# Tuning a nanobody against a FimD/PapC C-terminal domain

The starting design is a 121-residue nanobody that sits with all three of its binding loops, the CDRs, against a FimD/PapC C-terminal domain-containing protein from Enterobacterales. Every structure and outcome here is computed rather than measured, so real binding may differ.

Target sequence: SFNSAKVRFIQQSLMTLTHRGKPVPFGAMVSRDDNGSDTIVGEDGEVYLSGLSPAGTLKIQWGEGSDKQCSVKYQLPESKQPLLRLKTECI

Starting nanobody: EVQLVESGGGTVQPGGSLRLSCEVSGTTFRIGLMGWDRQAPGKQRELVATITSFGITKYADSVKGRFAISRDKDKNTVYLEMNNLKPEDTAVYYCDVATFPRGSGRPERSWGQGTQVTVSS

Computed backbone of the complex, before any changes:
């Protein structure tokens, strides 16, 4: 159908996460506060996030203790680029 | 090419147990996430359990406390121990993995052919 269907461009984001000056470890679990699906951190602290809310908090975990967790507060810039690239500290 | 071989399915009575295995081969990329999905006849595929490379697990509410996912890091193998099986657990169970090609921030997902689990009296 070519009518006025509600096909929308889904914003893709690639965040490069650091914690205490180092990349967040490969395989860390990423939980979103916007009801999006959980994902994991890839190589070099990179995490690929589809359809992320314009602002929110990510929780990152690679163990049980507080020293194996951190949070990212983010605010996406306005952009027409199909992929947003952000470097963000995970505290 | 990534190959996933599931095994361990079968027919059991309600309350019974099964252990599924999935061996992953044919890739040199790091495996970041392994898991199991299932699909019953006439229903949508649903996520059952996942495990990260750090051993962090998540489960669907319907299987919490009855199923346990684990992995063997040395063999690229993931397991699903299914206990106290119920008729509603009857489904084809699919192994899935997420790999990260070098230089890519986007994971690639692959699924196996599936193994049948049938719970009936």
């Amino acid at each position: 159908s070519f009518n006025s269907a509600k096909v929308r461009f889904i914003q893709q984001s690639l965040m490069t996460l650091t914690h205490r000056g180092k990349p967040v470890p490969f395989g860390a679990m990423v939980s979103r506060d916007d009801n999006g699906s959980d994902t994991i951190v890839g190589e070099d602290g990179e995490v690929y996030l589809s359809g992320l809310s314009p602002a929110g908090t990510l929780k990152i975990q690679w163990g049980e203790g507080s020293d194996k967790q951190c949070s990212v507060k983010y605010q996406l810039p306005e952009s027409k680029q199909p992929l947003l690239r952000l470097k963000t500290e995970c505290i | 090419e990534v190959q996933l071989v599931e095994s361990g399915g079968g027919t059991v009575q309600p309350g019974g147990s099964l252990r599924l295995s999935c061996e992953v081969s044919g890739t040199t990329f790091r495996i970041g996430l392994m898991g199991w999905d299932r699909q019953a006849p006439g229903k949508q595929r649903e996520l059952v359990a996942t495990i990260t490379s750090f051993g962090i697990t998540k489960y669907a509410d319907s299987v919490k406390g009855r199923f346990a996912i684990s992995r063997d890091k040395d063999k690229n193998t993931v397991y699903l121990e299914m206990n106290n099986l119920k008729p509603e657990d009857t489904a084809v169970y699919y192994c899935d993995v997420a790999t990260f090609p070098r230089g890519s921030g986007r994971p690639e997902r692959s699924w196996g052919q599936g193994t049948q689990v049938t719970v009936s009296s």

Numbering runs sequentially along each chain, not by an antibody scheme. In CDR1, Arg30 forms a salt bridge with the target's Glu43 and leans on its Phe26, while Leu33 rests on its Ile40. In CDR2, Phe54 lies across the target's Pro25, Gly27, Ala28 and Trp62. Thr52, Ile56 and Lys58 gather around the target's Met29, and Lys58 also pairs with its Asp38. In CDR3, Phe100 covers the target's Phe26, Ile40 and Gly42, and Arg106 hydrogen-bonds to its Tyr48.

Each trial makes one or more swaps in the parent sequence, meaning the best design so far.

## 1. If built, would Ser53→Tyr + Phe54→Arg + Arg106→His outbind the parent sequence?

Probably not; it is predicted to fall short. In CDR2, Tyr53 settles against the target's Phe26, and Arg54 hydrogen-bonds to that residue's backbone but gives up Pro25 and Ala28. His106 keeps the packing on the target's Tyr48 without the hydrogen bond. No single swap can be blamed.

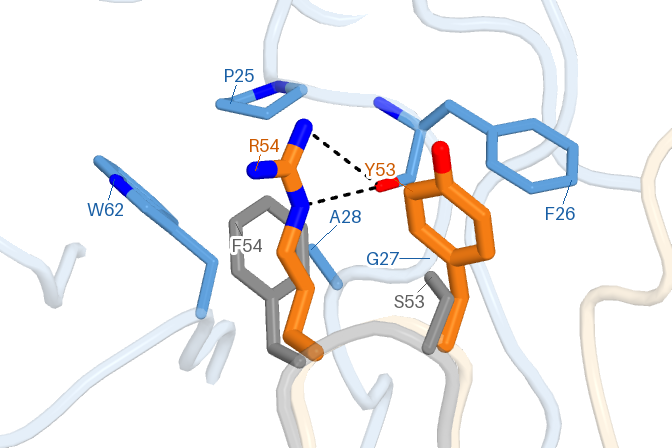
Phe54→Arg and Ser53→Tyr near the target's Phe26, Gly27 and Trp62, with old side chains gray, new ones orange and target residues blue. These views use one predicted model apiece and draw its polar contacts as dashes; the discussion ignores those that don't recur across predictions.

## 2. Which binds more strongly, Gly32→Asn + Ser53→Ala + Phe54→Ile + Arg102→Thr or the parent sequence?

The parent sequence is predicted to win by a wide margin. The variant cannot be placed reliably on the target, so there are no new contacts to read. Of the replaced residues, only Phe54 makes substantial contact in the parent sequence, but that does not identify the cause.

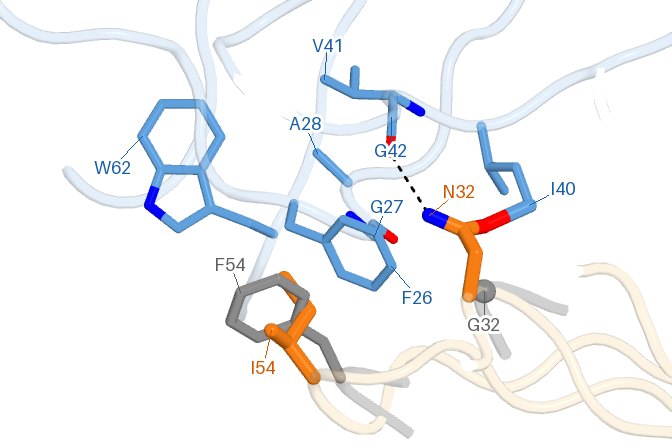
Phe54→Ile and Gly32→Asn by the target's Phe26, Ile40 and Trp62.

## 3. Is Arg106→Ile harmful to binding?

No, it is predicted to be neutral. Isoleucine cannot make arginine's hydrogen bond to the target's Tyr48, but it still lies against the ring, and the backbone of the binder's Gly105 picks up a hydrogen bond to the target's Glu46. Arginine's bond seems dispensable. With no gain, the parent sequence stays.

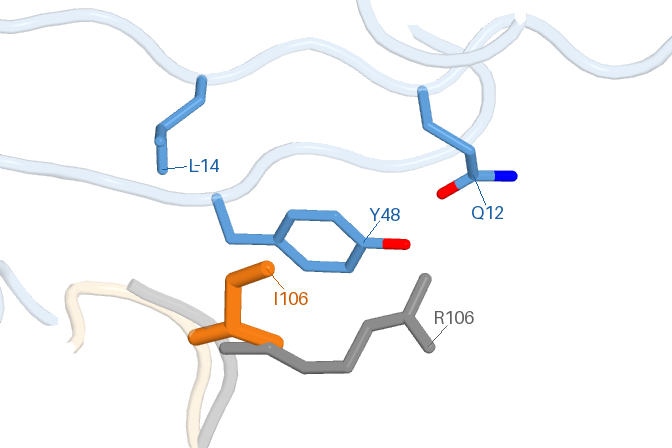
Arg106→Ile beside the target's Gln12, Leu14 and Tyr48.

## 4. Would a Lys58→Thr variant beat the parent sequence?

Probably not; weaker binding is expected. Threonine still touches the target's Met29, but it is short and uncharged, and the salt bridge to the target's Asp38 disappears. This swap comes alone, so that charge pair in CDR2 is the likely loss.

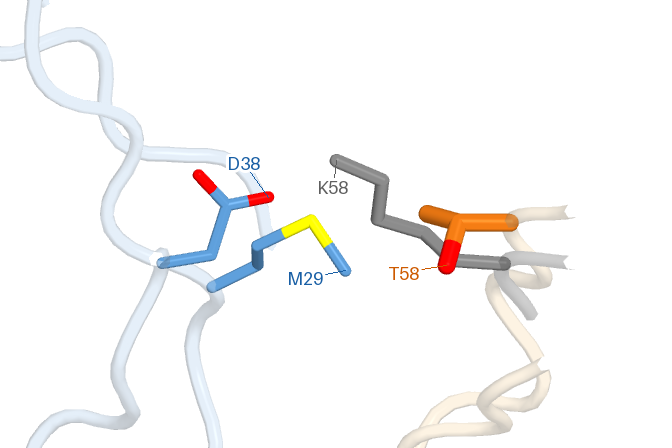
Lys58→Thr next to the target's Met29 and Asp38.

## 5. How does Gly32→Trp rank against the parent sequence?

The parent sequence is predicted to bind more strongly. Glycine only grazes the target's Phe26 and Ile40, whereas tryptophan presses on both and on Gly27. However, the binder's Arg30 loses its hold on the target's Phe26 and Glu43, salt bridge included. The big ring seems to fill space at a CDR1 neighbor's expense.

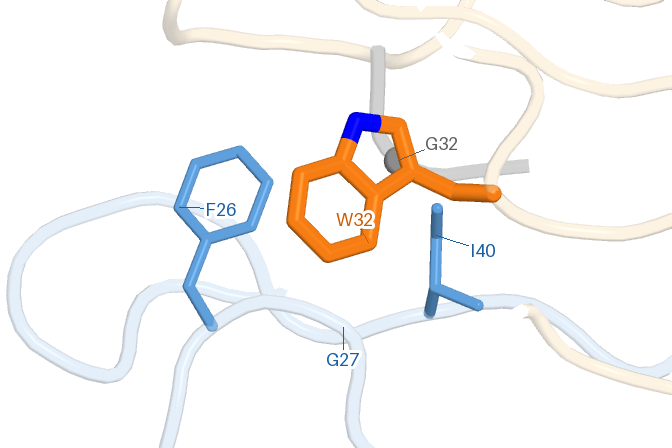
Gly32→Trp against the target's Phe26, Gly27 and Ile40.

## 6. Does Ser53→Trp + Phe100→Glu + Gly105→Asn + Pro107→Phe hurt binding?

Yes, severely, according to the prediction, which finds no dependable binding position. Glu100 puts a negative charge where a ring covers the target's greasy Phe26 and Ile40. That is a plausible cause, though the other swaps all add bulk near the interface and could contribute.

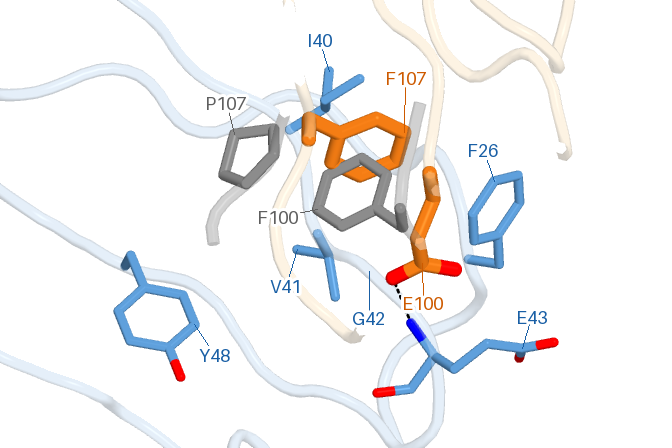
Phe100→Glu and Pro107→Phe near the target's Phe26, Ile40 and Tyr48.

## 7. If made, would Arg30→Tyr + Gly32→Met + Phe54→Tyr + Arg106→Phe surpass the parent sequence?

Probably not; its modelled binding is weaker. Met32 lies on the target's Phe26 and Ile40, Tyr54 hydrogen-bonds to the Phe26 backbone, and Phe106 stays on the target's Tyr48. But Tyr30 finds no lasting contact, so the bridge to the target's Glu43 is gone. That echoes trial 5, although the swaps cannot be separated.

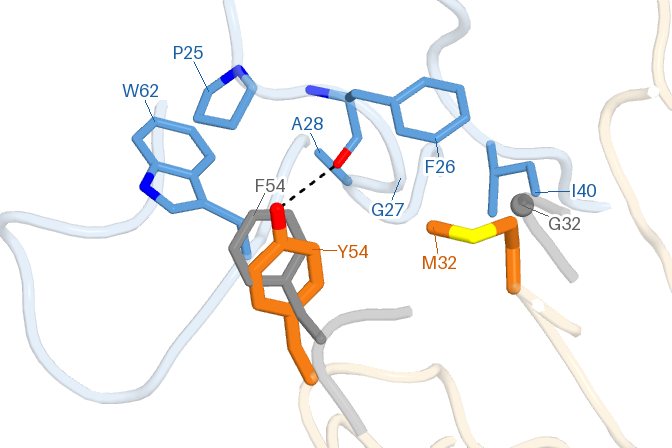
Phe54→Tyr and Gly32→Met beside the target's Phe26, Ile40 and Trp62.

## 8. Which holds the target better, Ile56→Ala + Lys58→Arg + Phe100→Leu + Ser104→Ala or the parent sequence?

The parent sequence is expected to be far stronger, and the variant's placement is too uncertain to interpret. Ala56 and Leu100 shrink side chains that rest on the target's Met29 and Trp62, and its Phe26 and Ile40, respectively. Thinning both hydrophobic patches at once may be too much.

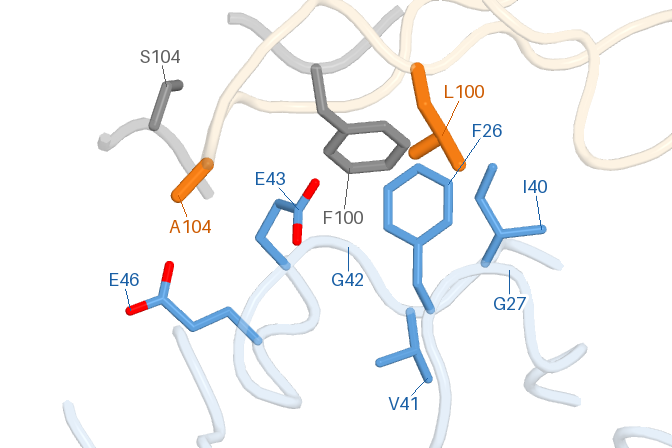
Phe100→Leu and Ser104→Ala near the target's Phe26, Ile40 and Glu46.

## 9. Is Gly105→Leu bad for binding?

No, the predicted effect is neutral. Where glycine in CDR3 hardly meets the target, leucine reaches its Leu14 and Tyr48. Meanwhile, the binder's Ile56 and Lys58 slip off the target's Met29, and Ile56 picks up its Gly63. Gains and losses may cancel, and the parent sequence stands.

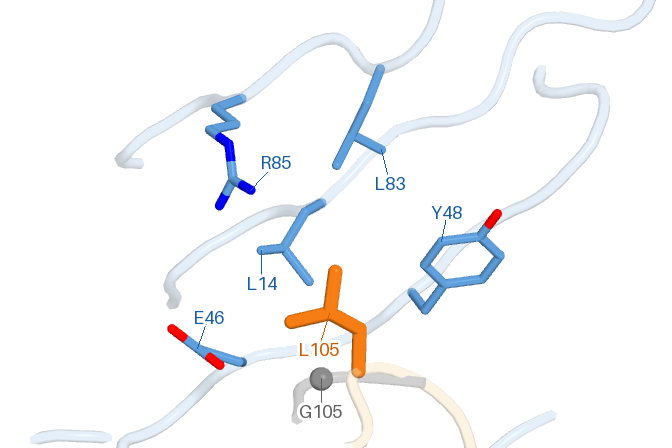
Gly105→Leu facing the target's Leu14, Tyr48 and Leu83.

## 10. Would Gly32→Asn + Ser53→Tyr + Ser104→Tyr bind better than the parent sequence?

Probably not; it is predicted to fall far short, with no trustworthy placement. All three swaps enlarge residues that only skim the target. Asn32 also appears in trial 2, so a polar amide may suit the target's Phe26 and Ile40 poorly, but it is never tested alone.

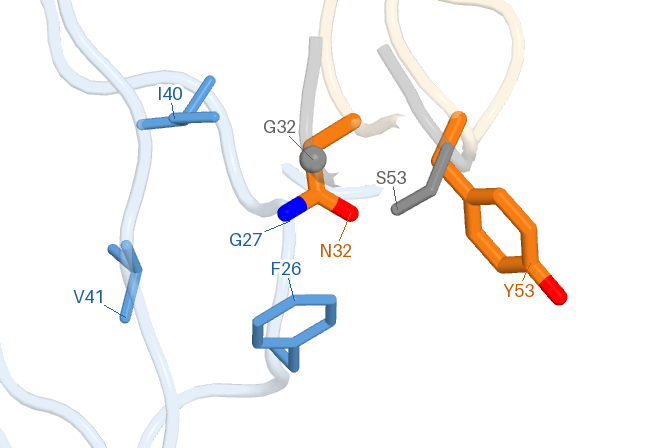
Gly32→Asn and Ser53→Tyr by the target's Phe26, Gly27 and Ile40.

## 11. Between Gly32→His and the parent sequence, which binds more tightly?

The prediction favors the parent sequence. Histidine fits against the target's Phe26 and Ile40, and again the binder's Arg30 lets go of the target's Phe26 and Glu43. Two different rings, each tried alone, now cost the same salt bridge, which suggests that position 32 has limited room.

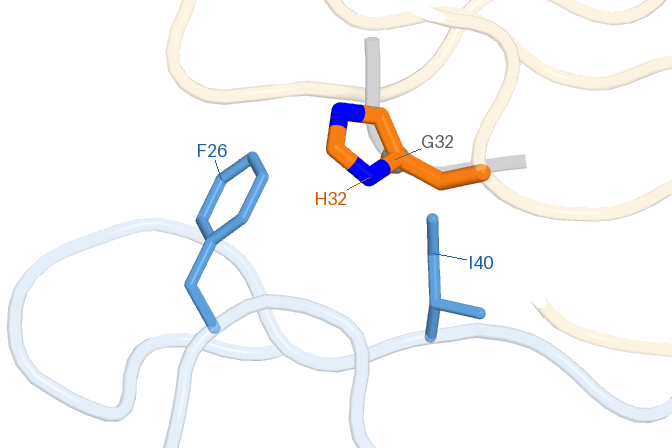
Gly32→His against the target's Phe26 and Ile40.

## 12. Does Arg30→Tyr + Leu33→Tyr + Phe54→His + Phe100→Met weaken binding?

Yes, the predicted loss is large, and no convincing complex emerges. These swaps remove the partner for the target's Glu43 and alter the packing on its Phe26, Ile40 and Trp62. With all three loops disturbed, the damage cannot be traced to one position.

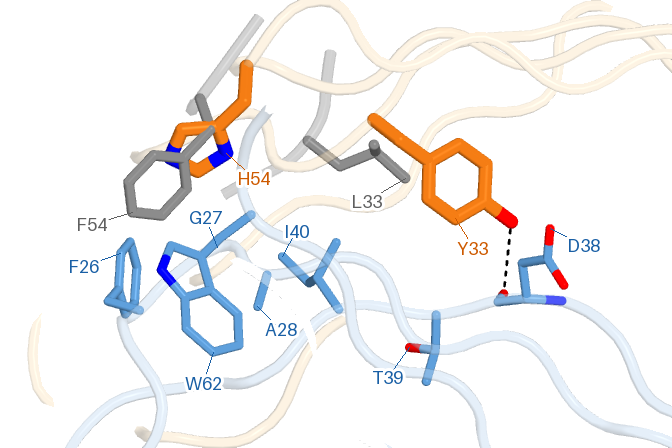
Phe54→His and Leu33→Tyr near the target's Gly27, Ile40 and Trp62.

## 13. If built, would Gly105→Phe outdo the parent sequence?

Most likely yes; it is predicted to bind more strongly. Phenylalanine covers the target's Leu14 and Tyr48, as leucine does, and also reaches its Leu83. CDR2 shifts away from the target's Met29 just as in trial 9, so the ring's fuller coverage of this hydrophobic patch probably makes the difference. This variant becomes the parent sequence.

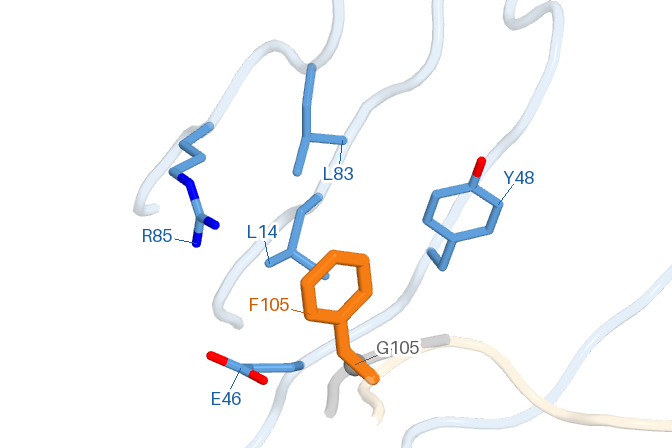
Gly105→Phe among the target's Leu14, Tyr48 and Leu83.

## 14. Which is the stronger binder, Gly32→Val + Ile56→His + Phe105→Trp or the parent sequence?

The parent sequence is expected to be stronger. Trp105 reaches the same target residues as phenylalanine. His56 hydrogen-bonds to the target's Gln61 but leaves its Trp62 and Gly63. Val32 meets the target's Phe26, Gly27 and Ile40, while the binder's Leu33 loses Ile40. Either loss of packing could explain the drop.

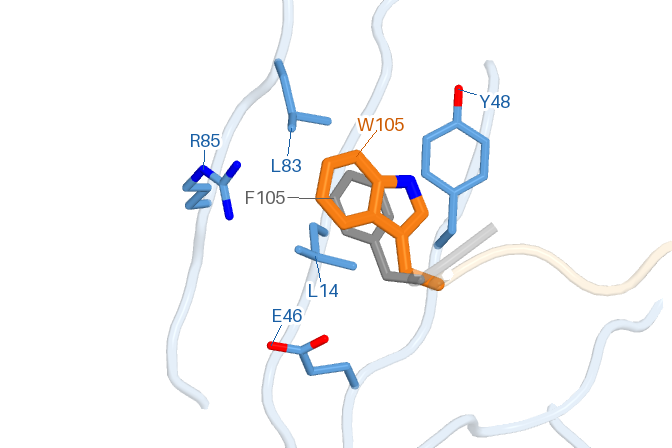
Phe105→Trp beside the target's Leu14, Tyr48 and Leu83.

## 15. Is Gly32→Ala + Phe54→Gly + Thr57→Ile detrimental to binding?

No, it is predicted to help, and all three swaps carry forward. Alanine's methyl group nestles against the target's Phe26 and Ile40 without dislodging the binder's Arg30, and Phe100 gains the target's Val41. Gly54 surrenders nearly all of phenylalanine's contacts, while position 57 stays off the interface. The snug Ala32 is a plausible contributor, but it is not isolated, and the contacts do not explain why losing Phe54 is tolerated.

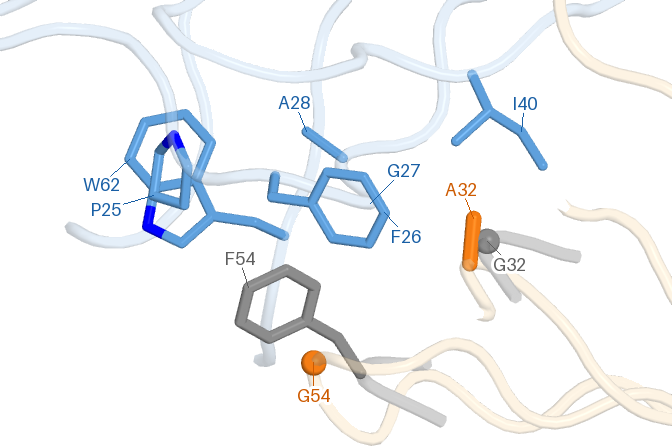
Phe54→Gly and Gly32→Ala by the target's Phe26, Ile40 and Trp62.

## 16. Would a Leu33→Ala + Gly54→Asn + Arg106→Lys variant beat the parent sequence?

Probably not; they are predicted to be even. Ala33 all but loses the target's Ile40, while Asn54 hydrogen-bonds to the backbone of its Phe26 and Ala28 and touches its Gly27 and Trp62. Lys106 rests on the target's Tyr48, as arginine does. The changes may offset each other, and none is kept.

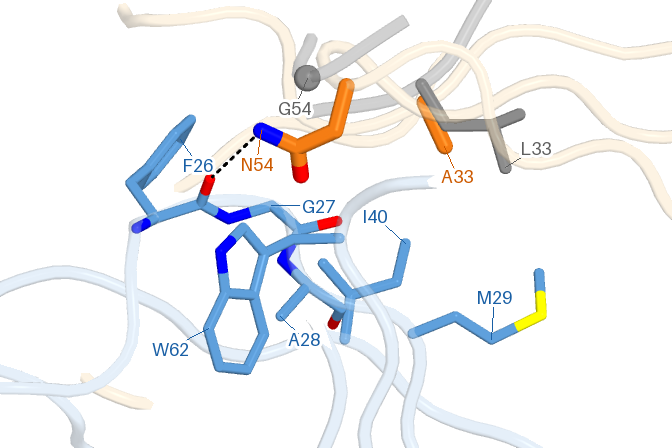
Gly54→Asn and Leu33→Ala near the target's Phe26, Ala28 and Ile40.

## 17. How does Ser53→Val + Ile56→Val + Arg106→Ile + Arg109→Glu rank against the parent sequence?

The variant appears stronger in the prediction and becomes the parent sequence. Val53 turns a glancing touch on the target's Phe26 into nonpolar packing. Val56 keeps the target's Gln61, Trp62 and Gly63, Ile106 keeps its Tyr48, and position 109 has no stable contact before or after. Val53 is the visible gain, though the credit belongs to the set.

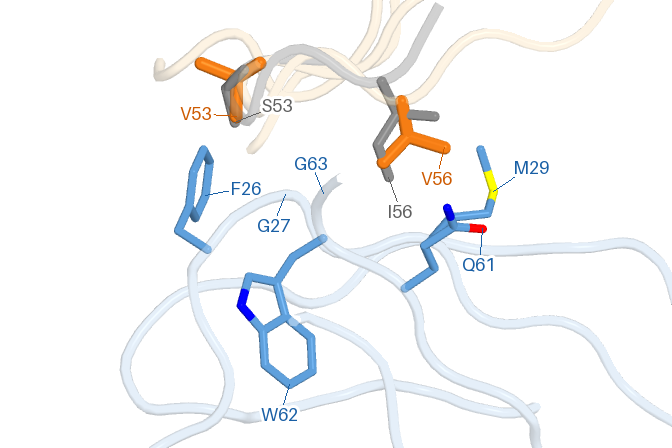
Ile56→Val and Ser53→Val beside the target's Phe26, Gln61 and Trp62.

## 18. Does Ile31→Leu + Ile106→His + Pro107→Ser harm binding?

Yes, it is predicted to, so the parent sequence stays. His106 still lies on the target's Tyr48, but Ser107 gives up most of proline's contact with its Ile40, and Leu31 loses a faint touch on its Phe26. The binder's Ala32 also leaves Ile40, and Arg30 packs less against the target's Glu43. A looser grip around Ile40 may be responsible.

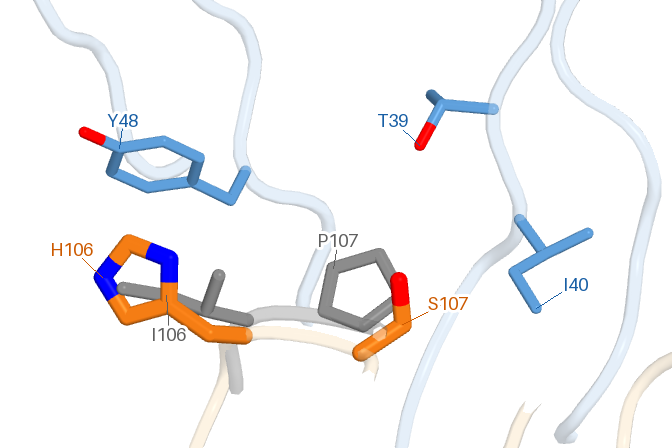
Ile106→His and Pro107→Ser near the target's Thr39, Ile40 and Tyr48.

## What this target wants from a binder

The best design comes from trial 17 and carries Gly32→Ala + Ser53→Val + Phe54→Gly + Ile56→Val + Thr57→Ile + Gly105→Phe + Arg106→Ile + Arg109→Glu. It is predicted to bind far better than the starting design, with a confidently modelled interface.

Final nanobody: EVQLVESGGGTVQPGGSLRLSCEVSGTTFRIALMGWDRQAPGKQRELVATITVGGVIKYADSVKGRFAISRDKDKNTVYLEMNNLKPEDTAVYYCDVATFPRGSFIPEESWGQGTQVTVSS

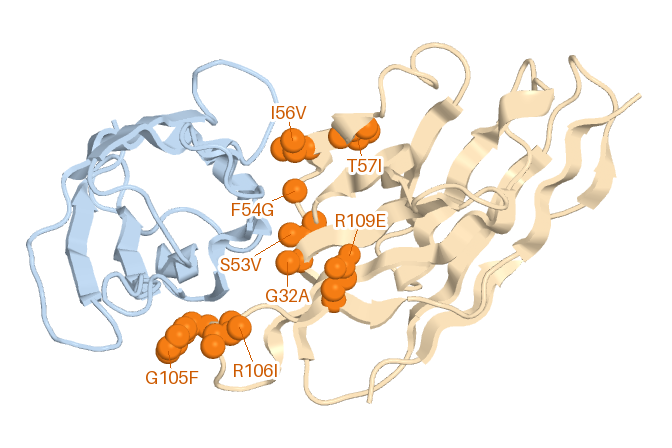
The whole final complex, with the target pale blue, the binder pale orange and side chains that differ from the start as orange spheres.

The predictions favor nonpolar coverage of the target's Phe26 and Ile40, supplied by the binder's Ala32, Leu33, Val53, Phe100 and Pro107. A second patch, the target's Leu14, Tyr48 and Leu83, suits phenylalanine at binder position 105, the only swap predicted to help on its own. Position 106 can lie on the target's Tyr48 without a hydrogen bond. A branched nonpolar residue at 56 suits the target's Gln61, Trp62 and Gly63, and position 54 needs no ring.

The predictions also favor keeping two positive charges, Arg30 for the target's Glu43 and Lys58 for its Asp38. They argue against bulky rings at position 32, which add contact but cost a salt bridge. More tentatively, they discourage asparagine there and any replacement of Phe100, since every variant with those changes is predicted to be far weaker, always alongside other swaps.